# Minibinder mutations against a DUF3343 domain-containing protein

The target was a DUF3343 domain-containing protein from a Syntrophomonadaceae bacterium.

Target sequence: MNNQADGDIGSLIKLREYGVVTFMSTSSALKAERVMKAAERTFLVIPTPREISTSCGLSLKVVPEDINEFCQILREGGVDIDGVYHLSKDGRKTEVNRLNV

Starting binder sequence: MSEEEREEEKEELMEDLKEQYKEFTKILRKFERKEEKEDGGEDDEELREEIELLKRLMKQLYEYYEEFFNNN

Structure prediction before any mutation:
């Protein structure tokens, strides 16, 4: 059952299960940040997790429930997405699943 | 949740934020070295924007770290 928790940055920082959106370049990541800020959505820019192989070291961290919406907004804003992932950290282990979004 | 479990979760978060800061620092240094080589070339404006982004992200991360740990 989902809680009515707002997209608080403090809560997002603490999440152990989250979405990661990767980009083709740092330029694309910068544009993504601008697009999502203008859309007034809650997210973080993080270094791309080591478990994800990518050409750009910057990614978005998002609440899992927001992944599809973020991808929609980014694509409509002209941002090329490299990949979309679901991460789950369990203390010692990180599970990474690439998503078809 | 036991106090021991709560403390362990705080330590894991602290290490994660420190690791992120280290990774941002590595990326920033890579771009700063690139800026030195470009010496005013045609890519300077975009490179400058990327460097400013990284500095902003690192400042935000530091502020989150301060908020979570200096107030607890």
């Amino acid at each position: 059952m989902n809680n009515q928790a707002d997209g608080d940055i403090g809560s997002l920082i603490k999440l152990r299960e989250y979405g990661v959106v990767t980009f083709m370049s740092t330029s694309s990541a910068l544009k993504a940040e601008r697009v999502m800020k203008a859309a007034e959505r809650t997210f973080l820019v993080i270094p791309t997790p080591r478990e994800i192989s990518t050409s750009c070291g910057l990614s978005l961290k998002v609440v899992p429930e927001d992944i599809n919406e973020f991808c929609q907004i980014l694509r409509e804003g002209g941002v090329d997405i490299d990949g979309v992932y679901h991460l789950s950290k369990d203390g010692r282990k990180t599970e990474v699943n690439r998503l078809n979004v | 949740m036991s106090e021991e479990e709560r403390e362990e979760e705080k330590e894991e978060l602290m290490e994660d934020l420190k690791e992120q800061y280290k990774e941002f620092t590595k990326i920033l240094r890579k771009f700063e070295r690139k800026e030195e080589k470009e010496d005013g070339g045609e890519d300077d404006e975009e490179l400058r924007e990327e460097i400013e982004l990284l500095k902003r992200l690192m400042k935000q991360l530091y502020e989150y770290y301060e908020e979570f740990f200096n107030n607890n």

All structures and outcomes here were computed, and none has been tested by experiment.

## Aromatic and charged positions on the two helices

The first candidate, F31Y, behaved in the prediction as a weaker binder than the starting design. F31, on the binder's first helix, lay against target T26. Tyrosine kept that contact and added a hydrogen bond to the same threonine. Such a bond may not repay the cost of stripping water from a hydroxyl, but the contacts alone did not explain the loss.

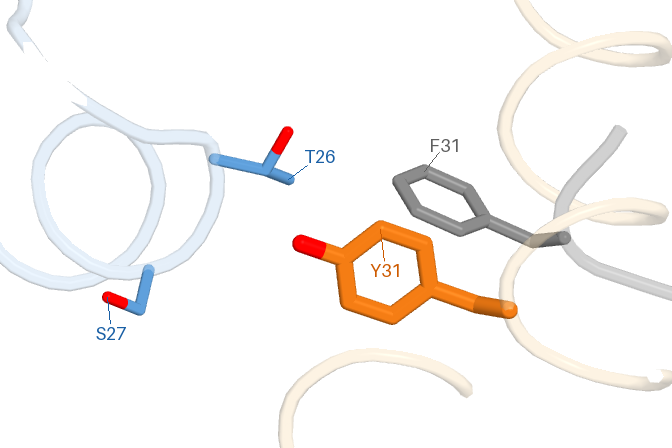
F31Y beside target T26 and S27, with the old side chain in gray, the new one in orange and target residues in blue. Only one of the repeated predictions is pictured each time, with dashes for its possible hydrogen bonds; some don't hold up in repeat predictions, and the text doesn't count them.

Swapped into the starting design, still the current lead, Y64A sharply impaired predicted binding. The tyrosine, on the second helix, had covered target I9, I13 and L44, whereas alanine reached only I13. Farther off, binder E23 lost its salt bridge to target R50, and binder E50 its hydrogen bond to the backbone of target S27. The large ring probably helped seat the whole binder.

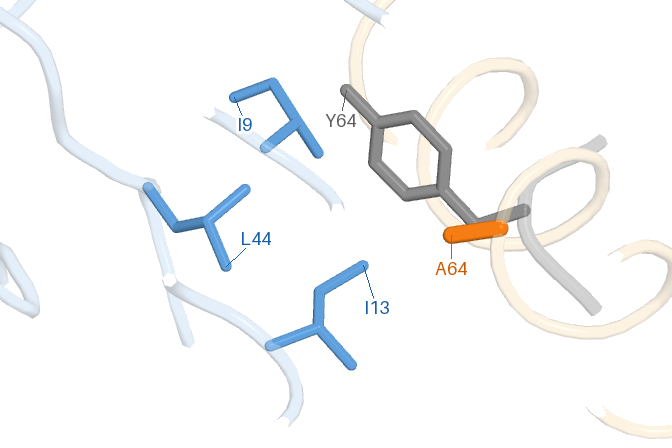
Y64A with target I9, I13 and L44.

E49H likely made the binder much looser than the current lead. The second-helix glutamate had formed a salt bridge with target R34, while histidine, shorter and mostly uncharged, found no lasting partner. Binder E50 also rearranged its hydrogen bonding to target S27. Losing the charge pair was the likeliest cause.

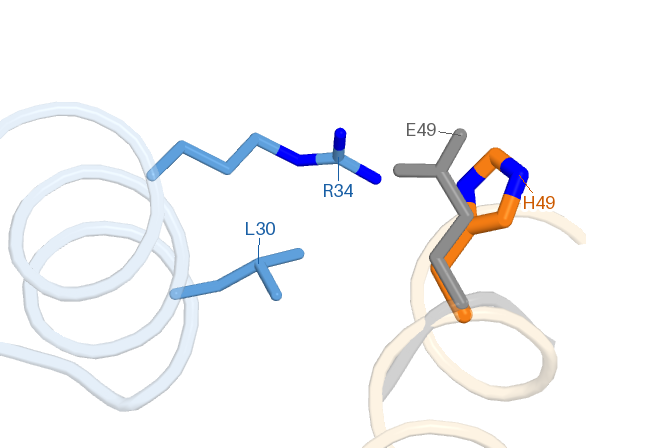
E49H with target L30 and R34.

Candidate R56E was modelled as a severely compromised binder. R56, on the second helix, had paired with target E33 while sitting near the positive target K37. After the charge reversal, the binder could not be placed reliably, so no new contacts could be read. Repulsion from E33 plausibly outweighed any attraction to K37.

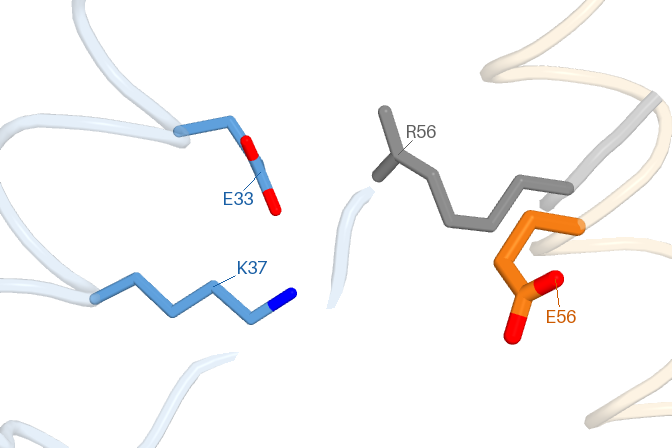
R56E with target E33 and K37.

## The hydrophobic surface around target P47 and I13

Introduced into the current lead, F24L reduced predicted binding. The first-helix phenylalanine had spanned target I46, P47 and L58, but leucine touched only P47. Though still hydrophobic, it seemed too small to cover this patch.

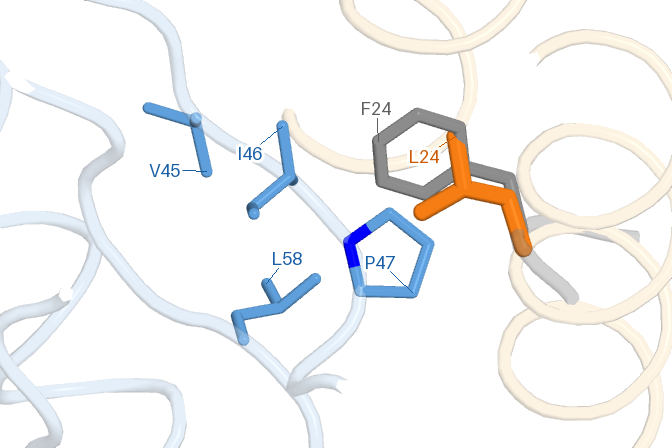
F24L with target V45, I46, P47 and L58.

Y64R was expected to give a looser binder than the current lead. Arginine still lay along target I9 and I13 but missed L44. Binder Q20 also came away from target I46, and the bridge from binder E23 to target R50 disappeared. The long aliphatic stem may have partly replaced the ring, which would explain a milder loss than with alanine.

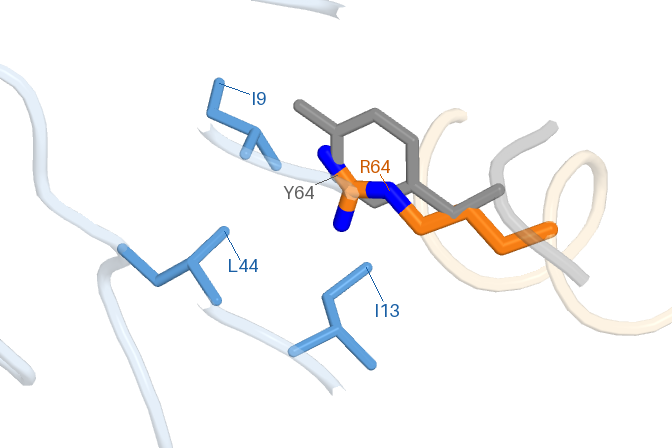
Y64R with target I9, I13 and L44.

Candidate L17M behaved as a poorer binder in the model. Leucine on the first helix had rested on target I13, and methionine made no consistent target contact. Binder Y65 now touched I13 and binder E50 gained a hydrogen bond to target S27, without making up the difference. The branched, less flexible leucine probably held its place better.

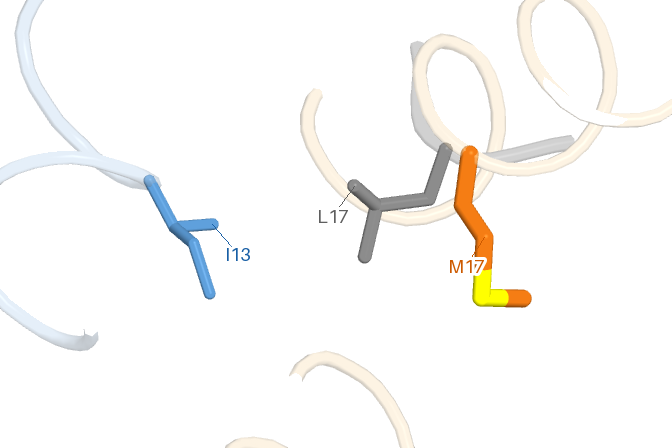
L17M with target I13.

Placed in the current lead, Q20L greatly weakened predicted binding. The first-helix glutamine had lain across target I46 and P47. Leucine kept only P47, and the binder shifted on the target. Binder E8 and E11 picked up contacts on the target's G91–R92 loop, but binder D16 and E19 lost their salt bridges to target K89 and R50, and binder E23 left target P47. Hydrophobic neighbours evidently did not guarantee that a hydrophobic replacement would fit.

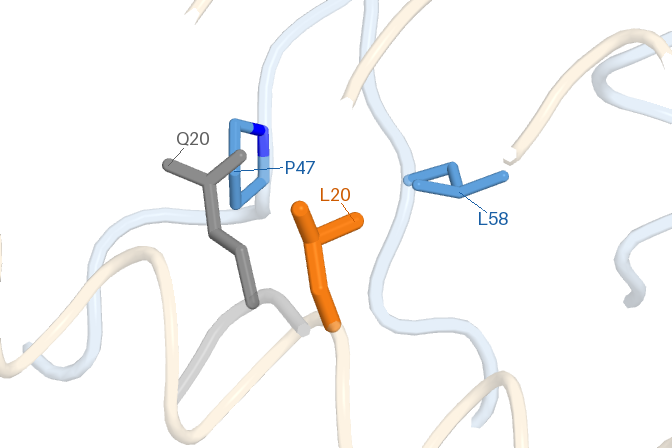
Q20L with target P47 and L58, the old binder overlaid on the new pose.

Q20D likely loosened binding relative to the current lead. Aspartate also kept target P47 and lost I46, and binder F68 slipped off target K14. Both replacements were shorter than glutamine and branched earlier, suggesting that its reach and shape mattered here.

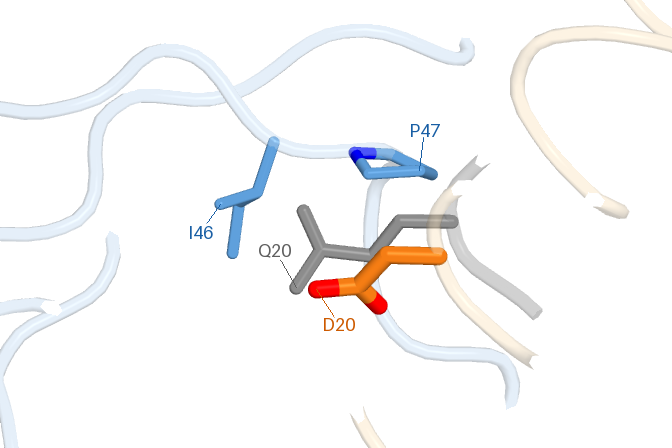
Q20D with target I46 and P47.

## Along the binder's second helix

Candidate E49D was predicted to be a compromised binder. The salt bridge to target R34 survived, and binder K26 even moved away from the like-charged target R50, so the contacts offered no clear explanation. Retaining the charge may have made this less costly than histidine, with the shorter acid perhaps meeting R34 at a poorer angle.

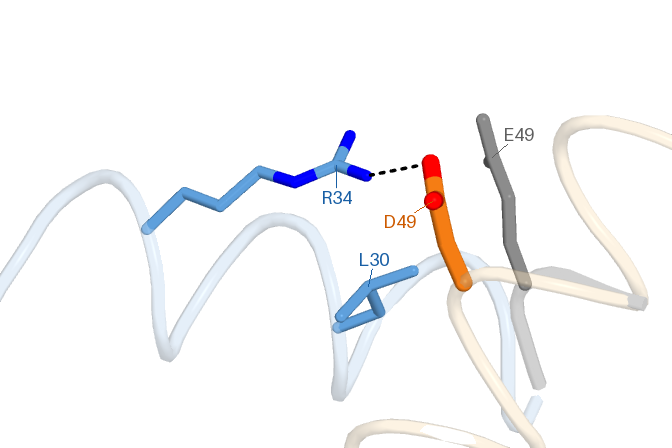
E49D with target L30 and R34.

Swapped into the current lead, L57I strongly impaired modelled binding. Both isomers touched target V45, and binder L53 gained a contact with target E33, so the contacts did not account for so large a drop. Isoleucine branches next to the backbone, which may have suited the helix or the local packing less well.

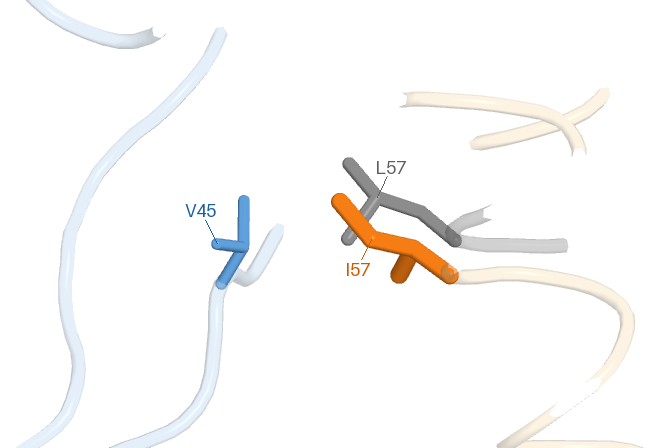
L57I with target V45.

Y64S likely made the binder far looser than the current lead. The tyrosine's cover over target I9, I13 and L44 gave way to a small polar side chain, and no dependable binding arrangement emerged. As with alanine, the patch appeared to need bulk.

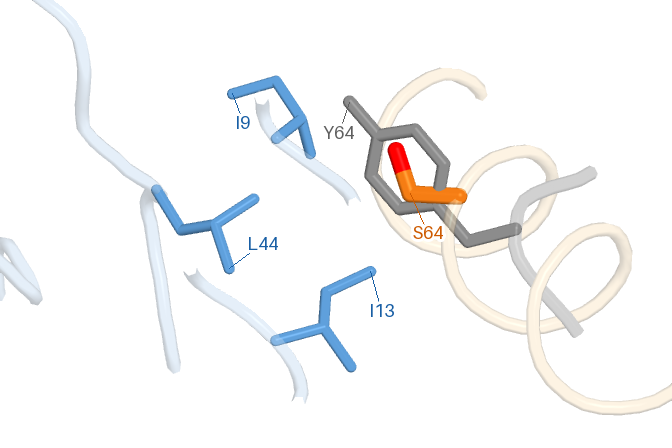
Y64S with target I9, I13 and L44.

Candidate Y64W behaved as a weaker binder in the prediction. Tryptophan touched target I9, I13 and L44 just as tyrosine had, leaving the loss unexplained by contacts. Across the substitutions at this position, large side chains fared better than small ones, but none matched tyrosine.

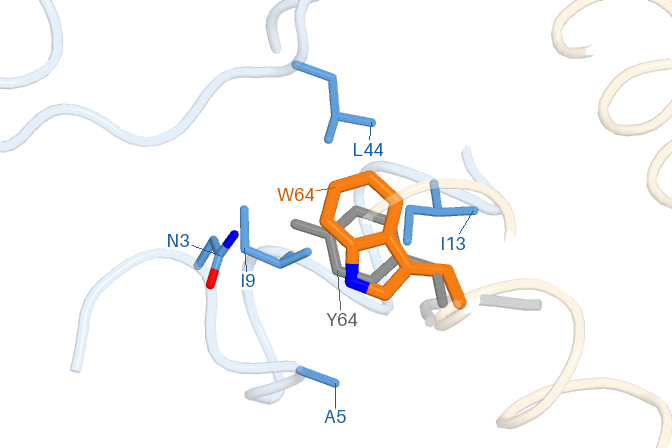
Y64W with target N3, A5, I9, I13 and L44.

In the current lead, F68W lowered predicted binding. Near the end of the second helix, either ring leaned on target K14. The larger indole gained no new partner, and the contacts did not show why it did worse.

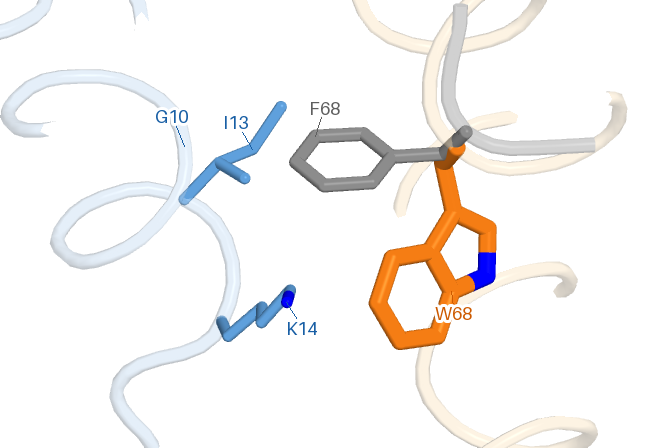
F68W with target G10, I13 and K14.

## The target's G91 loop and the patch around L30

E12L likely made the binder tighter than the current lead. Early in the first helix, glutamate had touched only target G91 and formed no salt bridge with the nearby arginines. Leucine nestled against target R16, G91 and R92, and binder E15 gained a salt bridge to R92. Arginine has a nonpolar stem beneath its charged tip, and leucine probably made use of those stems. This candidate replaced the starting design as the current lead.

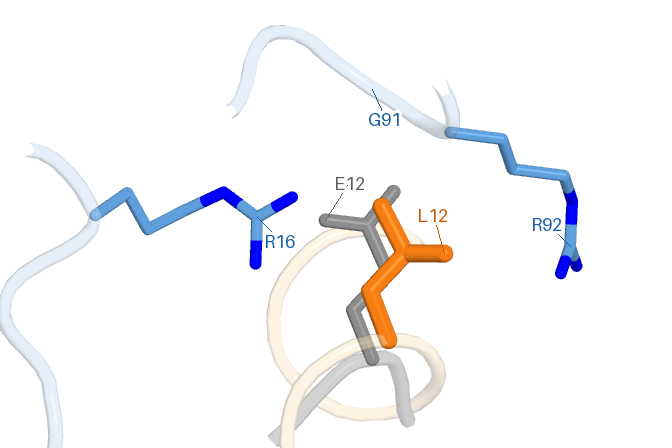
E12L with target R16, G91 and R92.

Candidate L53F, built on E12L, was modelled as an improved binder. In the current lead, this second-helix leucine touched target L30 and E33. Phenylalanine kept both and extended to target A29, V45 and L58, apparently filling hydrophobic space between the target's helix and strands. E12L/L53F became the current lead.

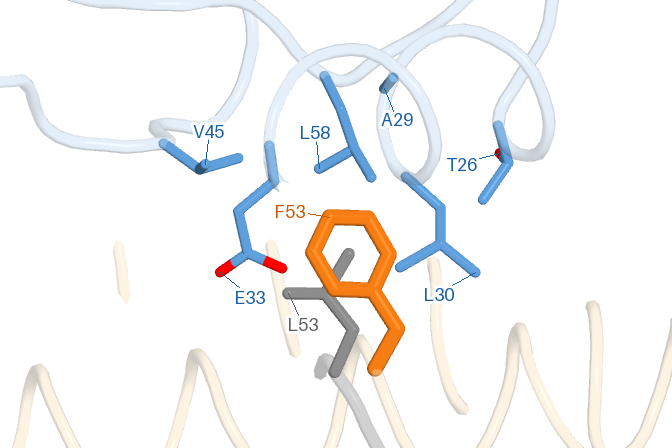
L53F with target T26, A29, L30, E33, V45 and L58.

## Polar positions on the binder's tail and helices

Swapped into the current lead, N71E left predicted binding essentially unchanged. Neither asparagine nor glutamate held a target contact from the binder's C-terminal loop, so the added charge presumably faced solvent. The mutation was not kept.

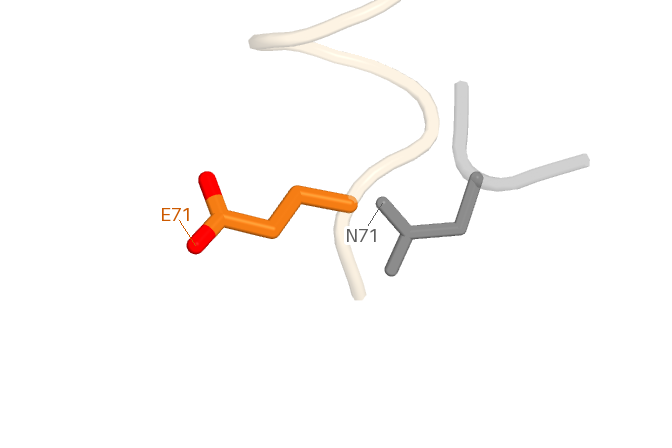
N71E, with no target residue close enough to be drawn.

E23D was expected to bind about as tightly as the current lead. On the first helix, aspartate preserved both the contact with target P47 and the salt bridge to target R50. Unlike position 49, this site tolerated the shorter acid, perhaps because R50 could adjust from its loop. E23 was retained.

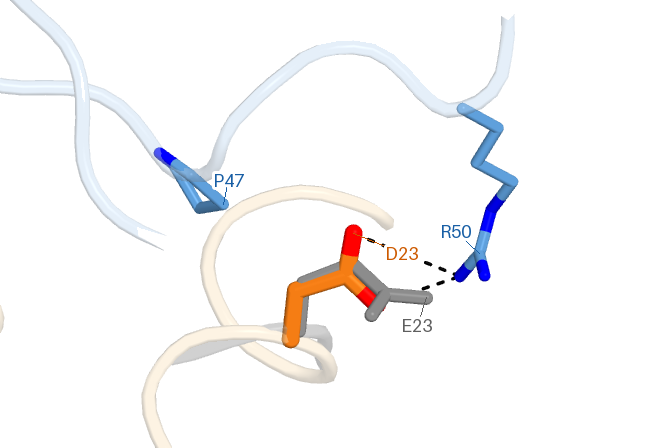
E23D with target P47 and R50.

Candidate R56N behaved in the model as a weaker binder than the current lead. Asparagine removed the like-charge approach to target K37, but also gave up the salt bridge to target E33 and found no other partner. Together with R56E, this suggested that the bridge was worth more than the repulsion cost. R56 stayed.

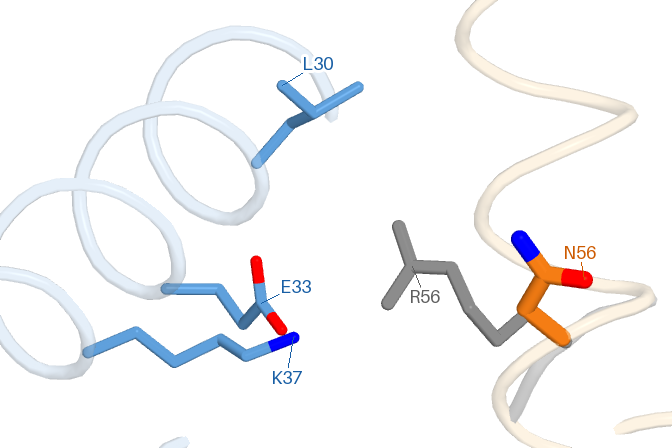
R56N with target L30, E33 and K37.

## What the predictions favor for this target

The best design was E12L/L53F, predicted to bind far better than the start and with a confidently modelled interface.

Final binder sequence: MSEEEREEEKELLMEDLKEQYKEFTKILRKFERKEEKEDGGEDDEELREEIEFLKRLMKQLYEYYEEFFNNN

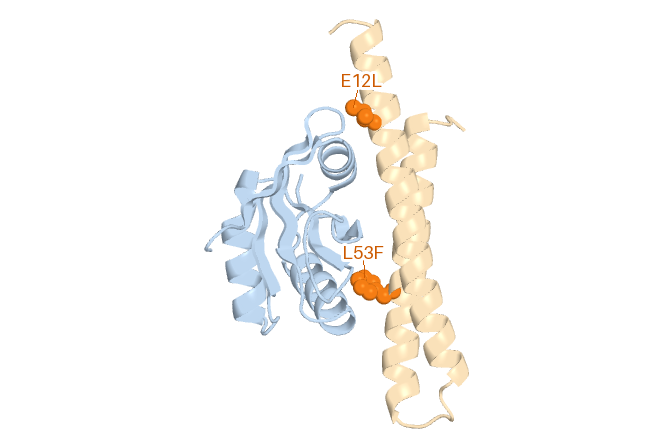
The whole final complex, with the target in pale blue, the binder in pale orange and the side chains that differ from the start as orange spheres.

The predictions favored well-fitted hydrophobic side chains along both binder helices. Phenylalanine suited position 24, over target I46, P47 and L58, and position 53, where it reached target A29, V45 and L58. Tyrosine suited position 64, over target I9, I13 and L44. Leucine was preferred at 12, against the target's R16 and G91–R92 loop, at 57, against target V45, and at 17. Glutamine fitted best at 20, across target I46 and P47.

Around this packing, the models favored glutamate at binder position 49 for target R34 and arginine at 56 for target E33. Either acid served at 23 opposite target R50, and position 71 was indifferent to the swap tried.

The changes predicted to be most damaging were small side chains at 64, an acid at 56, histidine at 49, leucine at 20 and isoleucine at 57. Enlarging the rings at 31, 64 and 68 was also disfavored. Added hydrophobic surface helped only where it reached more of the target.